Antibody Fv variants against a bacterial DUF302 domain-containing protein

The binder covers a mixed surface on this bacterial DUF302 domain-containing protein: the N-terminal tail, a helix bearing both hydrophobic and acidic side chains, the loop that follows it, and nearby strand and loop residues. All structures and binding changes described here are computational predictions, not experimental observations.

Target sequence: MLELSPRQMQVMERLIEAGFRPIAIPPYESALCMRKGECVAALAPVPNAGMKLLAPPSYLVDGNFSVKLKRGNGEIFVWKKRALAATPERVRELESFKKEIQEILESPPKQ

Starting Fv: VH: QVQLVQSGAEVKKPGASVKVSCKAFGYTFTKYFMHWVRQAPGQGLEWVGWIFPSRGVTNYAQKFQGRVTMTRDTSISTAYMELSRLRSDDTAVYYCARQYVTYQYMDIWGQGTMVTVSS VL: DIQMTQSPSSVSASVGDRVTIACRASESISATLNWYQQRPGKAPQLLIYATDKLHSGVPSRFSGSGSGTDFTLTINSLQPEDFATYYCQQDDDGAWTFGGGTKLEIK

Predicted structure:
Amino acid sequence: MLELSPRQMQVMERLIEAGFRPIAIPPYESALCMRKGECVAALAPVPNAGMKLLAPPSYLVDGNFSVKLKRGNGEIFVWKKRALAATPERVRELESFKKEIQEILESPPKQ
Amino acid sequence: QVQLVQSGAEVKKPGASVKVSCKAFGYTFTKYFMHWVRQAPGQGLEWVGWIFPSRGVTNYAQKFQGRVTMTRDTSISTAYMELSRLRSDDTAVYYCARQYVTYQYMDIWGQGTMVTVSS
Amino acid sequence: DIQMTQSPSSVSASVGDRVTIACRASESISATLNWYQQRPGKAPQLLIYATDKLHSGVPSRFSGSGSGTDFTLTINSLQPEDFATYYCQQDDDGAWTFGGGTKLEIK
Repeated sequence: MLELSPRQMQVMERLIEAGFRPIAIPPYESALCMRKGECVAALAPVPNAGMKLLAPPSYLVDGNFSVKLKRGNGEIFVWKKRALAATPERVRELESFKKEIQEILESPPKQ
Repeated sequence: QVQLVQSGAEVKKPGASVKVSCKAFGYTFTKYFMHWVRQAPGQGLEWVGWIFPSRGVTNYAQKFQGRVTMTRDTSISTAYMELSRLRSDDTAVYYCARQYVTYQYMDIWGQGTMVTVSS
Repeated sequence: DIQMTQSPSSVSASVGDRVTIACRASESISATLNWYQQRPGKAPQLLIYATDKLHSGVPSRFSGSGSGTDFTLTINSLQPEDFATYYCQQDDDGAWTFGGGTKLEIK
């Protein structure tokens, strides 16, 4: 069980208010993974501070944390043997997700 | 020690509303989602929705959108579910159940509240 | 919403038997698939979370497995207290959806 500090809990409250939801995904079972739509981020608590990203956010493939790779002249999101095209629509969704989560993680704590 | 205690059984007529309460003991109420799940006699489990008490954020199943309102009073660690425009097929046991903010499961359930809707 | 189909709807078994219960999702879902046990007249209790992880205090005779659309709950060496109804549950699309339940009865 992740025991969150008051500051870390404030980050979680903001994420939930913004529509992010927890998800349990290997290999990040000991980290906090948060999803919104088809995008996902892996977070870790920072001692005496808020939360940080453990890896660049990515697109869910079969409900799992994918890696974006180059394939020919395009890009794909890959998890194990499964792949999805990194279409302009999916890339735009991911960039919006990254911007939103970064804004929340960088917000100062409320009193 | 950790427990959820719900309000008592209700008998209502069609068209009325019902408000069920769920009081939390032994844990930090604002660190958990509170779910409501119902079960009609002899039937399976049906999710109604959740509230996140810290911010009052709610998420309702589409079937109940417009008829259900979930609220809380954090000073007494109590969640509420109000269902309006009742009809006979709303007859069910209504459970509350908690979910820790970082998990995706309901680990502690209330004892259930029977709501009977009959004319 | 993602639909969850459980099979069988009921099963009769004897103490000591091995029982397997299946749950199928209408589309591929994450590993966030949970199992709940409900004894007659009681509230449901969490049994397994994240497909294969036992909740605190759950006996090791229970196990879960699966991925994609197909998931199973297995009970090895059935005990008298295991006669109950079992529900799978998912929330991959934000709607918390239960399977229809599998009633496990003593033979």

Binder residues are marked HC for the heavy chain or LC for the light chain, numbered sequentially along each, and unmarked residues belong to the target. Each candidate is made from and compared with the parent, the best design up to that point.

The variant with leucine in place of LC Ala31 shows about the same predicted binding as the starting design. In CDR-L1, the alanine has no steady partner, whereas leucine reaches target Pro26. Elsewhere, HC Lys31 gains a salt bridge to Glu3 and LC Thr32 a hydrogen bond to the Ala24 backbone. These additions bring no clear benefit, and the parent stays.

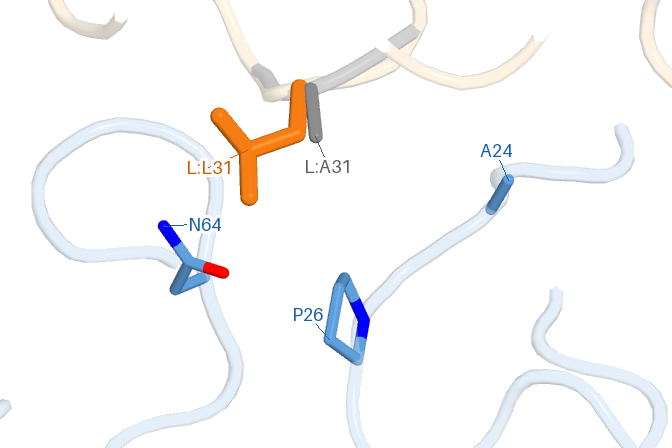
Leucine (orange) in place of LC Ala31 (gray), with target Ala24, Pro26 and Asn64 in blue. These views use one predicted model apiece and draw its polar contacts as dashes; the discussion ignores those that don't recur across predictions.

Grafting leucine in place of HC Gln104 leaves the modelled grip essentially unchanged. This CDR-H3 glutamine lies against target Pro22 and Ile23 and hydrogen-bonds to the Ala24 backbone. Leucine touches all three without the bond, while HC Tyr100 loses its bond to Leu2 and picks up Met9. Added nonpolar contact may offset the lost bonds. The substitution is not kept.

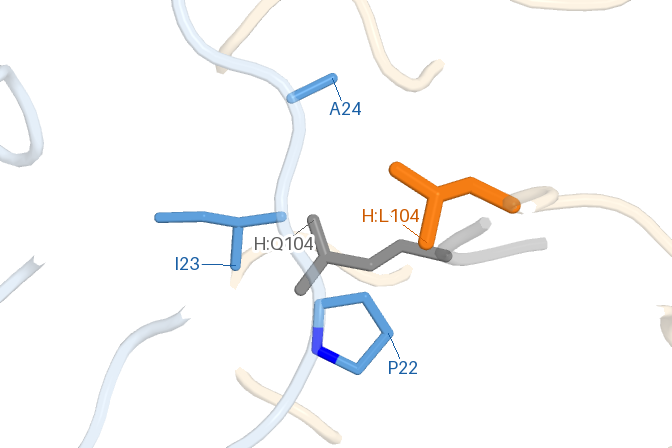
Leucine in place of HC Gln104, beside target Pro22, Ile23 and Ala24.

With tyrosine in place of HC Ser54, valine in place of HC Thr102 and asparagine in place of LC Ser28, the binder is predicted to grip the target worse. The valine adds target Leu2 to its CDR-H3 contacts, and the asparagine gives up only a glancing touch on Asp62. In CDR-H2, tyrosine loses the serine's hydrogen bond to Glu13, and the HC Arg55 salt bridge to that glutamate also goes. Disruption around Glu13 is a plausible cause, but the three effects cannot be separated.

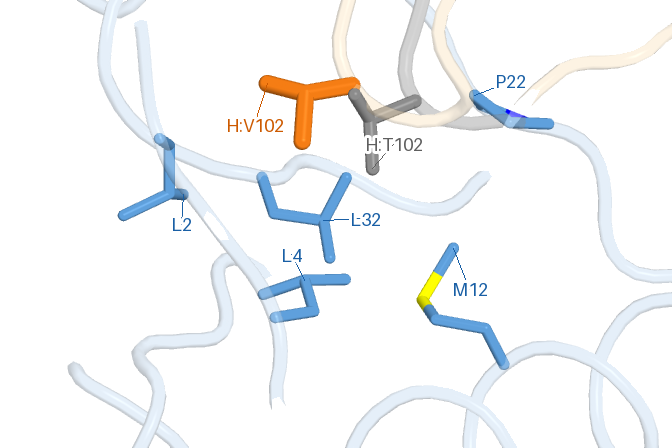
Valine in place of HC Thr102, among target Leu2, Leu4, Met12, Pro22 and Leu32.

What glutamate in place of HC Arg55 does is sharply reduce predicted binding. The CDR-H2 arginine forms salt bridges with Glu13 and Glu17 on the target helix, although it also sits near the positive Arg14 and Lys110. The candidate cannot be placed reliably on the target, so its contacts are unknown. Repulsion between the new carboxylate and the two glutamates is the likely problem.

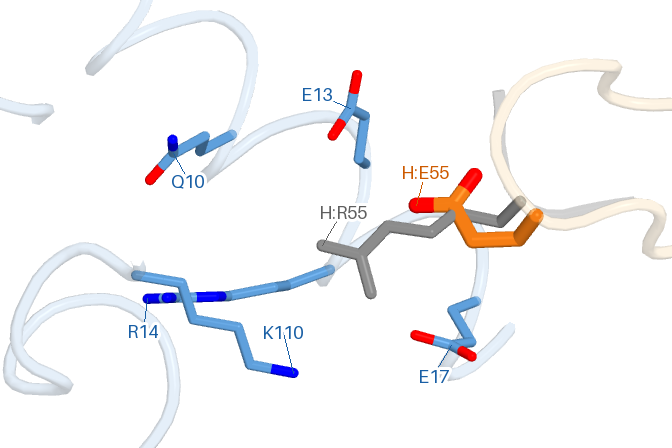
Glutamate in place of HC Arg55, laid onto the parent's pose near target Glu13, Arg14, Glu17 and Lys110.

With isoleucine in place of HC Thr102, the binder is expected to outbind the parent. Threonine rests on target Leu4 and Leu32, and isoleucine on Leu2 and Leu32. HC Tyr100 also settles against Leu2, and HC Lys31 gains a salt bridge to Glu3. A larger, wholly nonpolar side chain probably suits this cluster of leucines. This candidate becomes the parent.

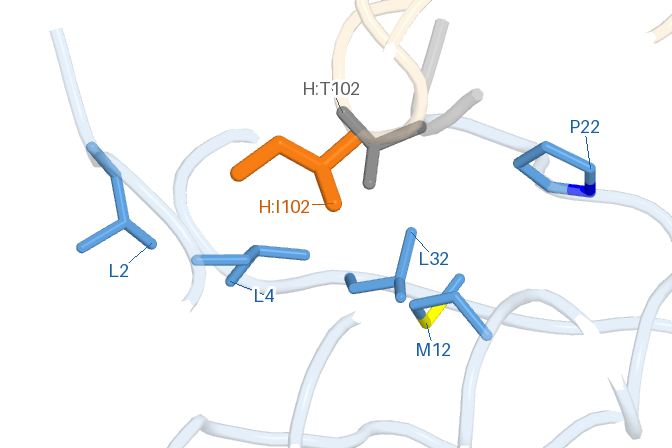
Isoleucine in place of HC Thr102, among target Leu2, Leu4, Met12, Pro22 and Leu32.

Phenylalanine in place of HC Tyr100 registers as a large predicted regression. In the parent, this CDR-H3 tyrosine lies against target Met1 and Leu2 and hydrogen-bonds to the backbone of Leu2 and Leu4. Phenylalanine retains only the Met1 contact, and HC Gln104 slips off Ala24. Since the two rings differ by just a hydroxyl, that group appears important for holding the target's tail.

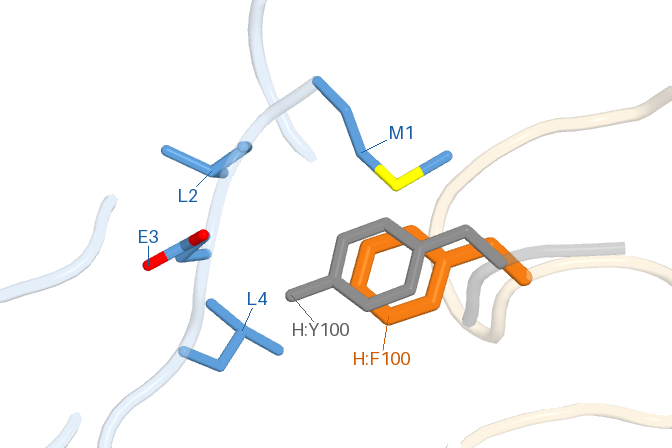
Phenylalanine in place of HC Tyr100, beside target Met1, Leu2, Glu3 and Leu4.

The variant with phenylalanine in place of HC Gln104 shows greatly reduced binding in the model. The ring still meets target Pro22, Ile23 and Ala24, but the glutamine's backbone hydrogen bond, made to Pro22 in this parent, is gone. HC Tyr100 also loses its hold on Leu2, and HC Val101 leaves Met12. Leucine was tolerated without such a bond, so the likelier cause is a bulky ring displacing the rest of CDR-H3.

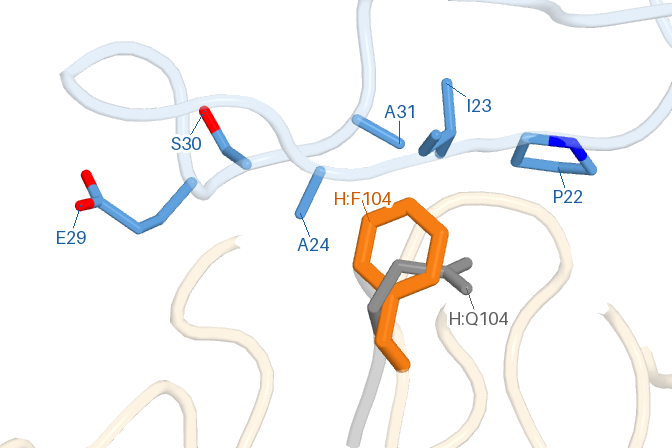
Phenylalanine in place of HC Gln104, with target Pro22, Ile23, Ala24 and Glu29.

Putting arginine in place of HC Tyr100 loosens the predicted grip. Arginine keeps a hydrogen bond to the target's Leu2 backbone and forms a salt bridge with Glu3, but gives up the ring's packing and the bond to Leu4. HC Lys31 loses its own links to Glu3 and Leu4, and HC Ser54 its bond to Glu13. The new charge pair seems merely to replace an existing one.

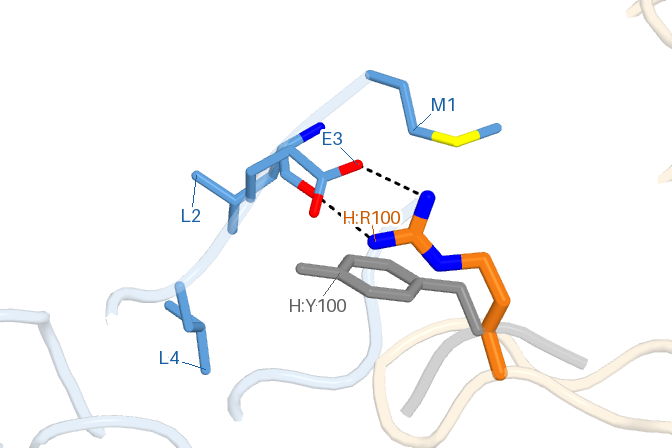
Arginine in place of HC Tyr100, beside target Met1, Leu2, Glu3 and Leu4.

With threonine in place of HC Ser54, phenylalanine in place of HC Tyr100 and valine in place of LC Thr32, the computed grip is far worse. Each position keeps some contact but loses hydrogen bonding, respectively to target Glu13, the tail backbone and the Ala24 backbone. HC Lys31 also lets go of the tail. The phenylalanine was very costly alone and could account for the result, leaving the effects of the other two uncertain.

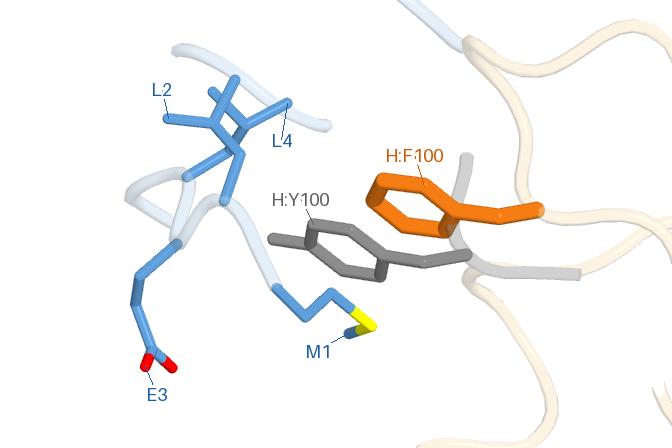
Phenylalanine in place of HC Tyr100, with target residues Met1 through Leu4.

The effect of methionine in place of HC Phe52 is a steep fall in predicted binding. Both side chains sit in CDR-H2 against target Glu13 and Ile16, so the contacts do not explain the loss. A flat, rigid ring may cover this part of the helix better than a flexible chain can.

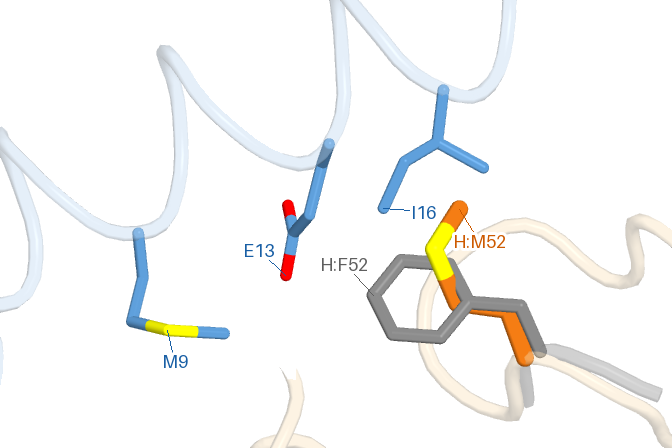
Methionine in place of HC Phe52, near target Met9, Glu13 and Ile16.

With phenylalanine in place of HC Lys31, lysine in place of HC Ser54 and histidine in place of LC Ser30, the binder is predicted to underperform the parent. In CDR-H1, phenylalanine keeps target Met9 but forfeits the Glu3 salt bridge and the Leu4 backbone bond. The new lysine makes no hydrogen bond to Glu13, while histidine shifts a CDR-L1 bond from the backbone of Gly63 to that of Asp62. HC Tyr100 also loses Leu2. The missing polar contacts may add up, though no single substitution can be blamed.

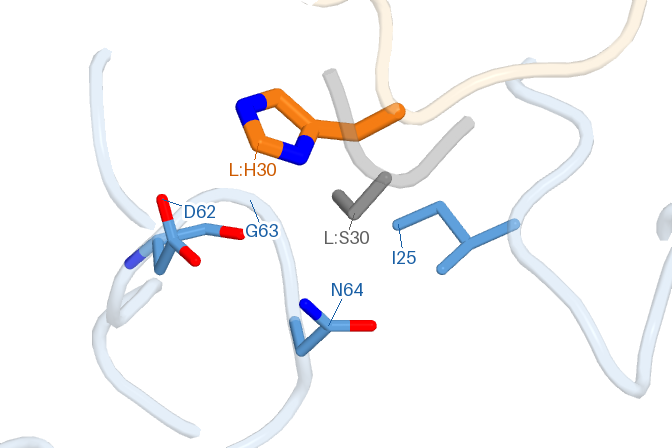
Histidine in place of LC Ser30, near target Ile25, Asp62, Gly63 and Asn64.

Valine in place of HC Arg55, with threonine in place of both HC Ile102 and HC Tyr103, registers as a predicted improvement. Valine lies against target Glu13 and Glu17 without salt bridges and removes a positive charge from beside Arg14. HC Thr102 keeps Leu32 but not Leu2, and HC Thr103 leaves the tail and only grazes Pro22. HC Tyr100 loses its bond to Leu4, while LC Ala31 and LC Lys53 gain contact with Pro26 and Glu29 respectively. Less repulsion and a closer light chain may outweigh the losses, but the credit belongs to the combination. All three substitutions carry forward.

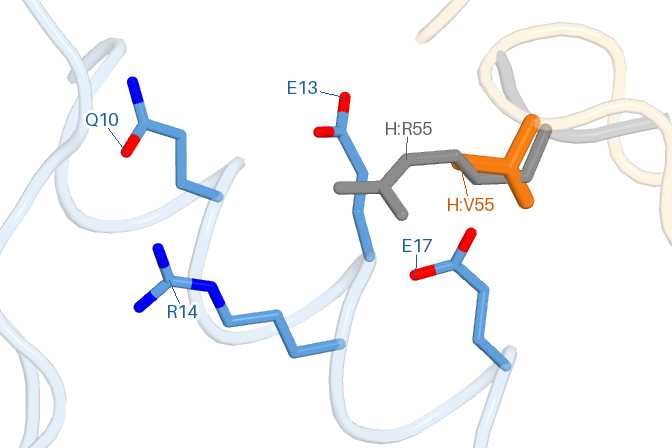
Valine in place of HC Arg55, near target Gln10, Glu13, Arg14 and Glu17.

The variant with asparagine in place of LC Asp92 shows about the same computed binding. This CDR-L3 position loses its salt bridge to target Arg35 but keeps the hydrogen bond that its backbone makes to that residue. The charge therefore seems dispensable, and the parent stays.

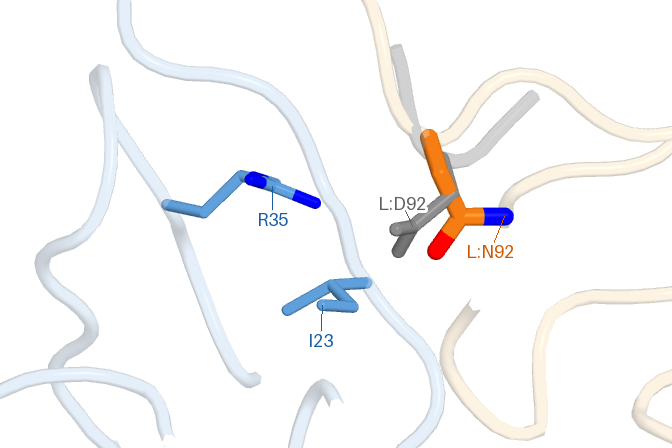
Asparagine in place of LC Asp92, with target Ile23 and Arg35.

Introducing alanine in place of HC Ser54 loosens the modelled grip. Alanine still touches target Glu13 but has no hydroxyl to bond with it. HC Val55 also loses Glu17, and the light chain's contacts with Pro26 and Glu29 disappear. This single substitution suggests that the serine's bond helps seat the binder, consistent with the three combinations that replaced it.

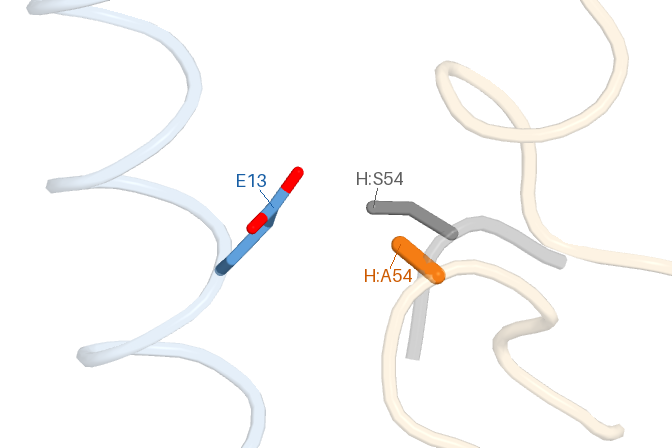
Alanine in place of HC Ser54, beside target Glu13.

With threonine in place of HC Gln104, the binder is predicted to grip the target better. Threonine stays against target Pro22 and Ile23 but drops the Ala24 contact and a hydrogen bond to the Ile23 backbone, and HC Lys31 loses its Glu3 salt bridge. These changes do not explain the gain, although a short, branched side chain may fit with less strain. This candidate becomes the parent.

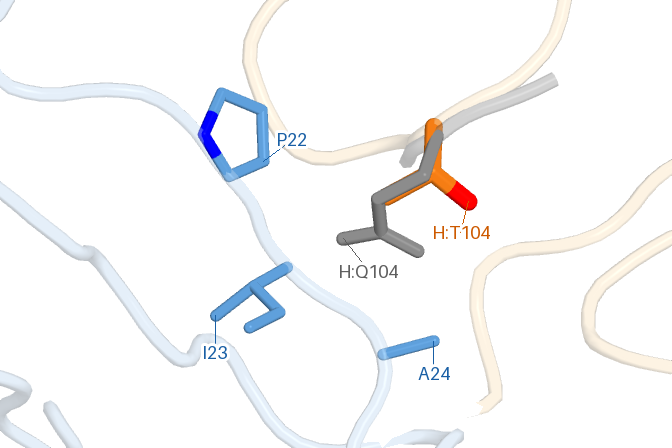
Threonine in place of HC Gln104, beside target Pro22, Ile23 and Ala24.

What tyrosine in place of HC Thr103 does is leave predicted binding about where it was. The restored ring rests on target Met1, whereas threonine only brushes Pro22. That extra contact appears to count for little, and the threonine stays.

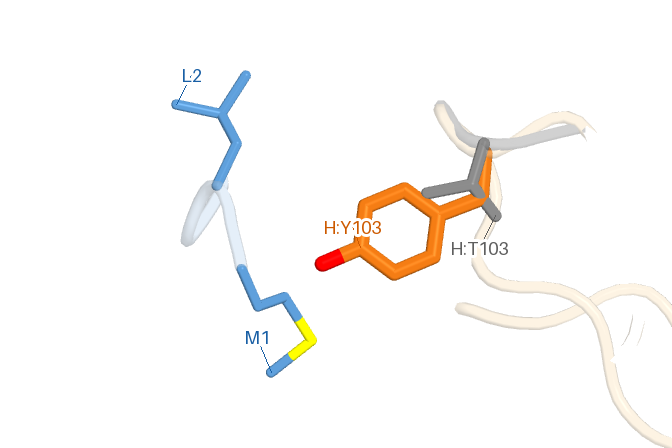
Tyrosine in place of HC Thr103, near target Met1 and Leu2.

The best design overall has valine in place of HC Arg55 and threonine in place of both HC Tyr103 and HC Gln104, with HC position 102 back at its starting threonine. It is predicted to bind far better than the starting design, and its interface is modelled with confidence.

Final Fv: VH: QVQLVQSGAEVKKPGASVKVSCKAFGYTFTKYFMHWVRQAPGQGLEWVGWIFPSVGVTNYAQKFQGRVTMTRDTSISTAYMELSRLRSDDTAVYYCARQYVTTTYMDIWGQGTMVTVSS VL: DIQMTQSPSSVSASVGDRVTIACRASESISATLNWYQQRPGKAPQLLIYATDKLHSGVPSRFSGSGSGTDFTLTINSLQPEDFATYYCQQDDDGAWTFGGGTKLEIK

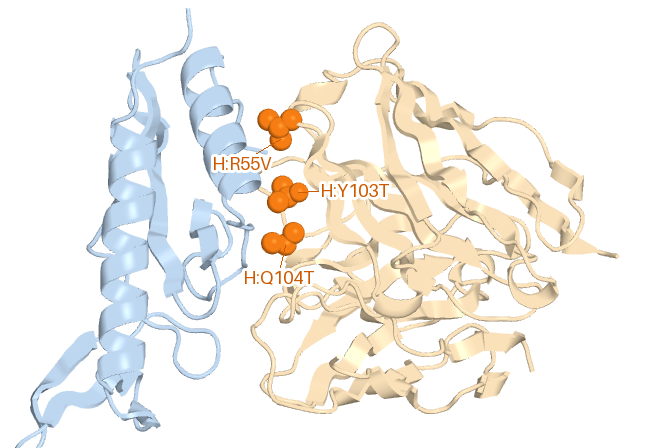
The whole final complex, with the target pale blue, the binder pale orange and the side chains that differ from the start as orange spheres.

The predictions favor a binder whose heavy chain holds both the target's tail and its helix. The clearest preferences are tyrosine at HC 100 to bond with the tail backbone, phenylalanine at HC 52 against Glu13 and Ile16, and serine at HC 54 to bond with Glu13. HC Lys31, HC Phe33, HC Val57 and HC Val101 also cover the helix, though none is tested alone. Against Pro22 and Ile23, HC 104 does best with a compact threonine. Neutral valine serves at HC 55, at least in combination. Isoleucine at HC 102 helps as a single substitution but remains untested in the final design.

HC 103, LC 31 and LC 92 tolerate the alternatives tried, and extra contacts or salt bridges do not reliably improve modelled binding. The predictions argue against a negative charge at HC 55, a bulky ring at HC 104, methionine at HC 52, and removal of the hydroxyl at HC 54 or HC 100.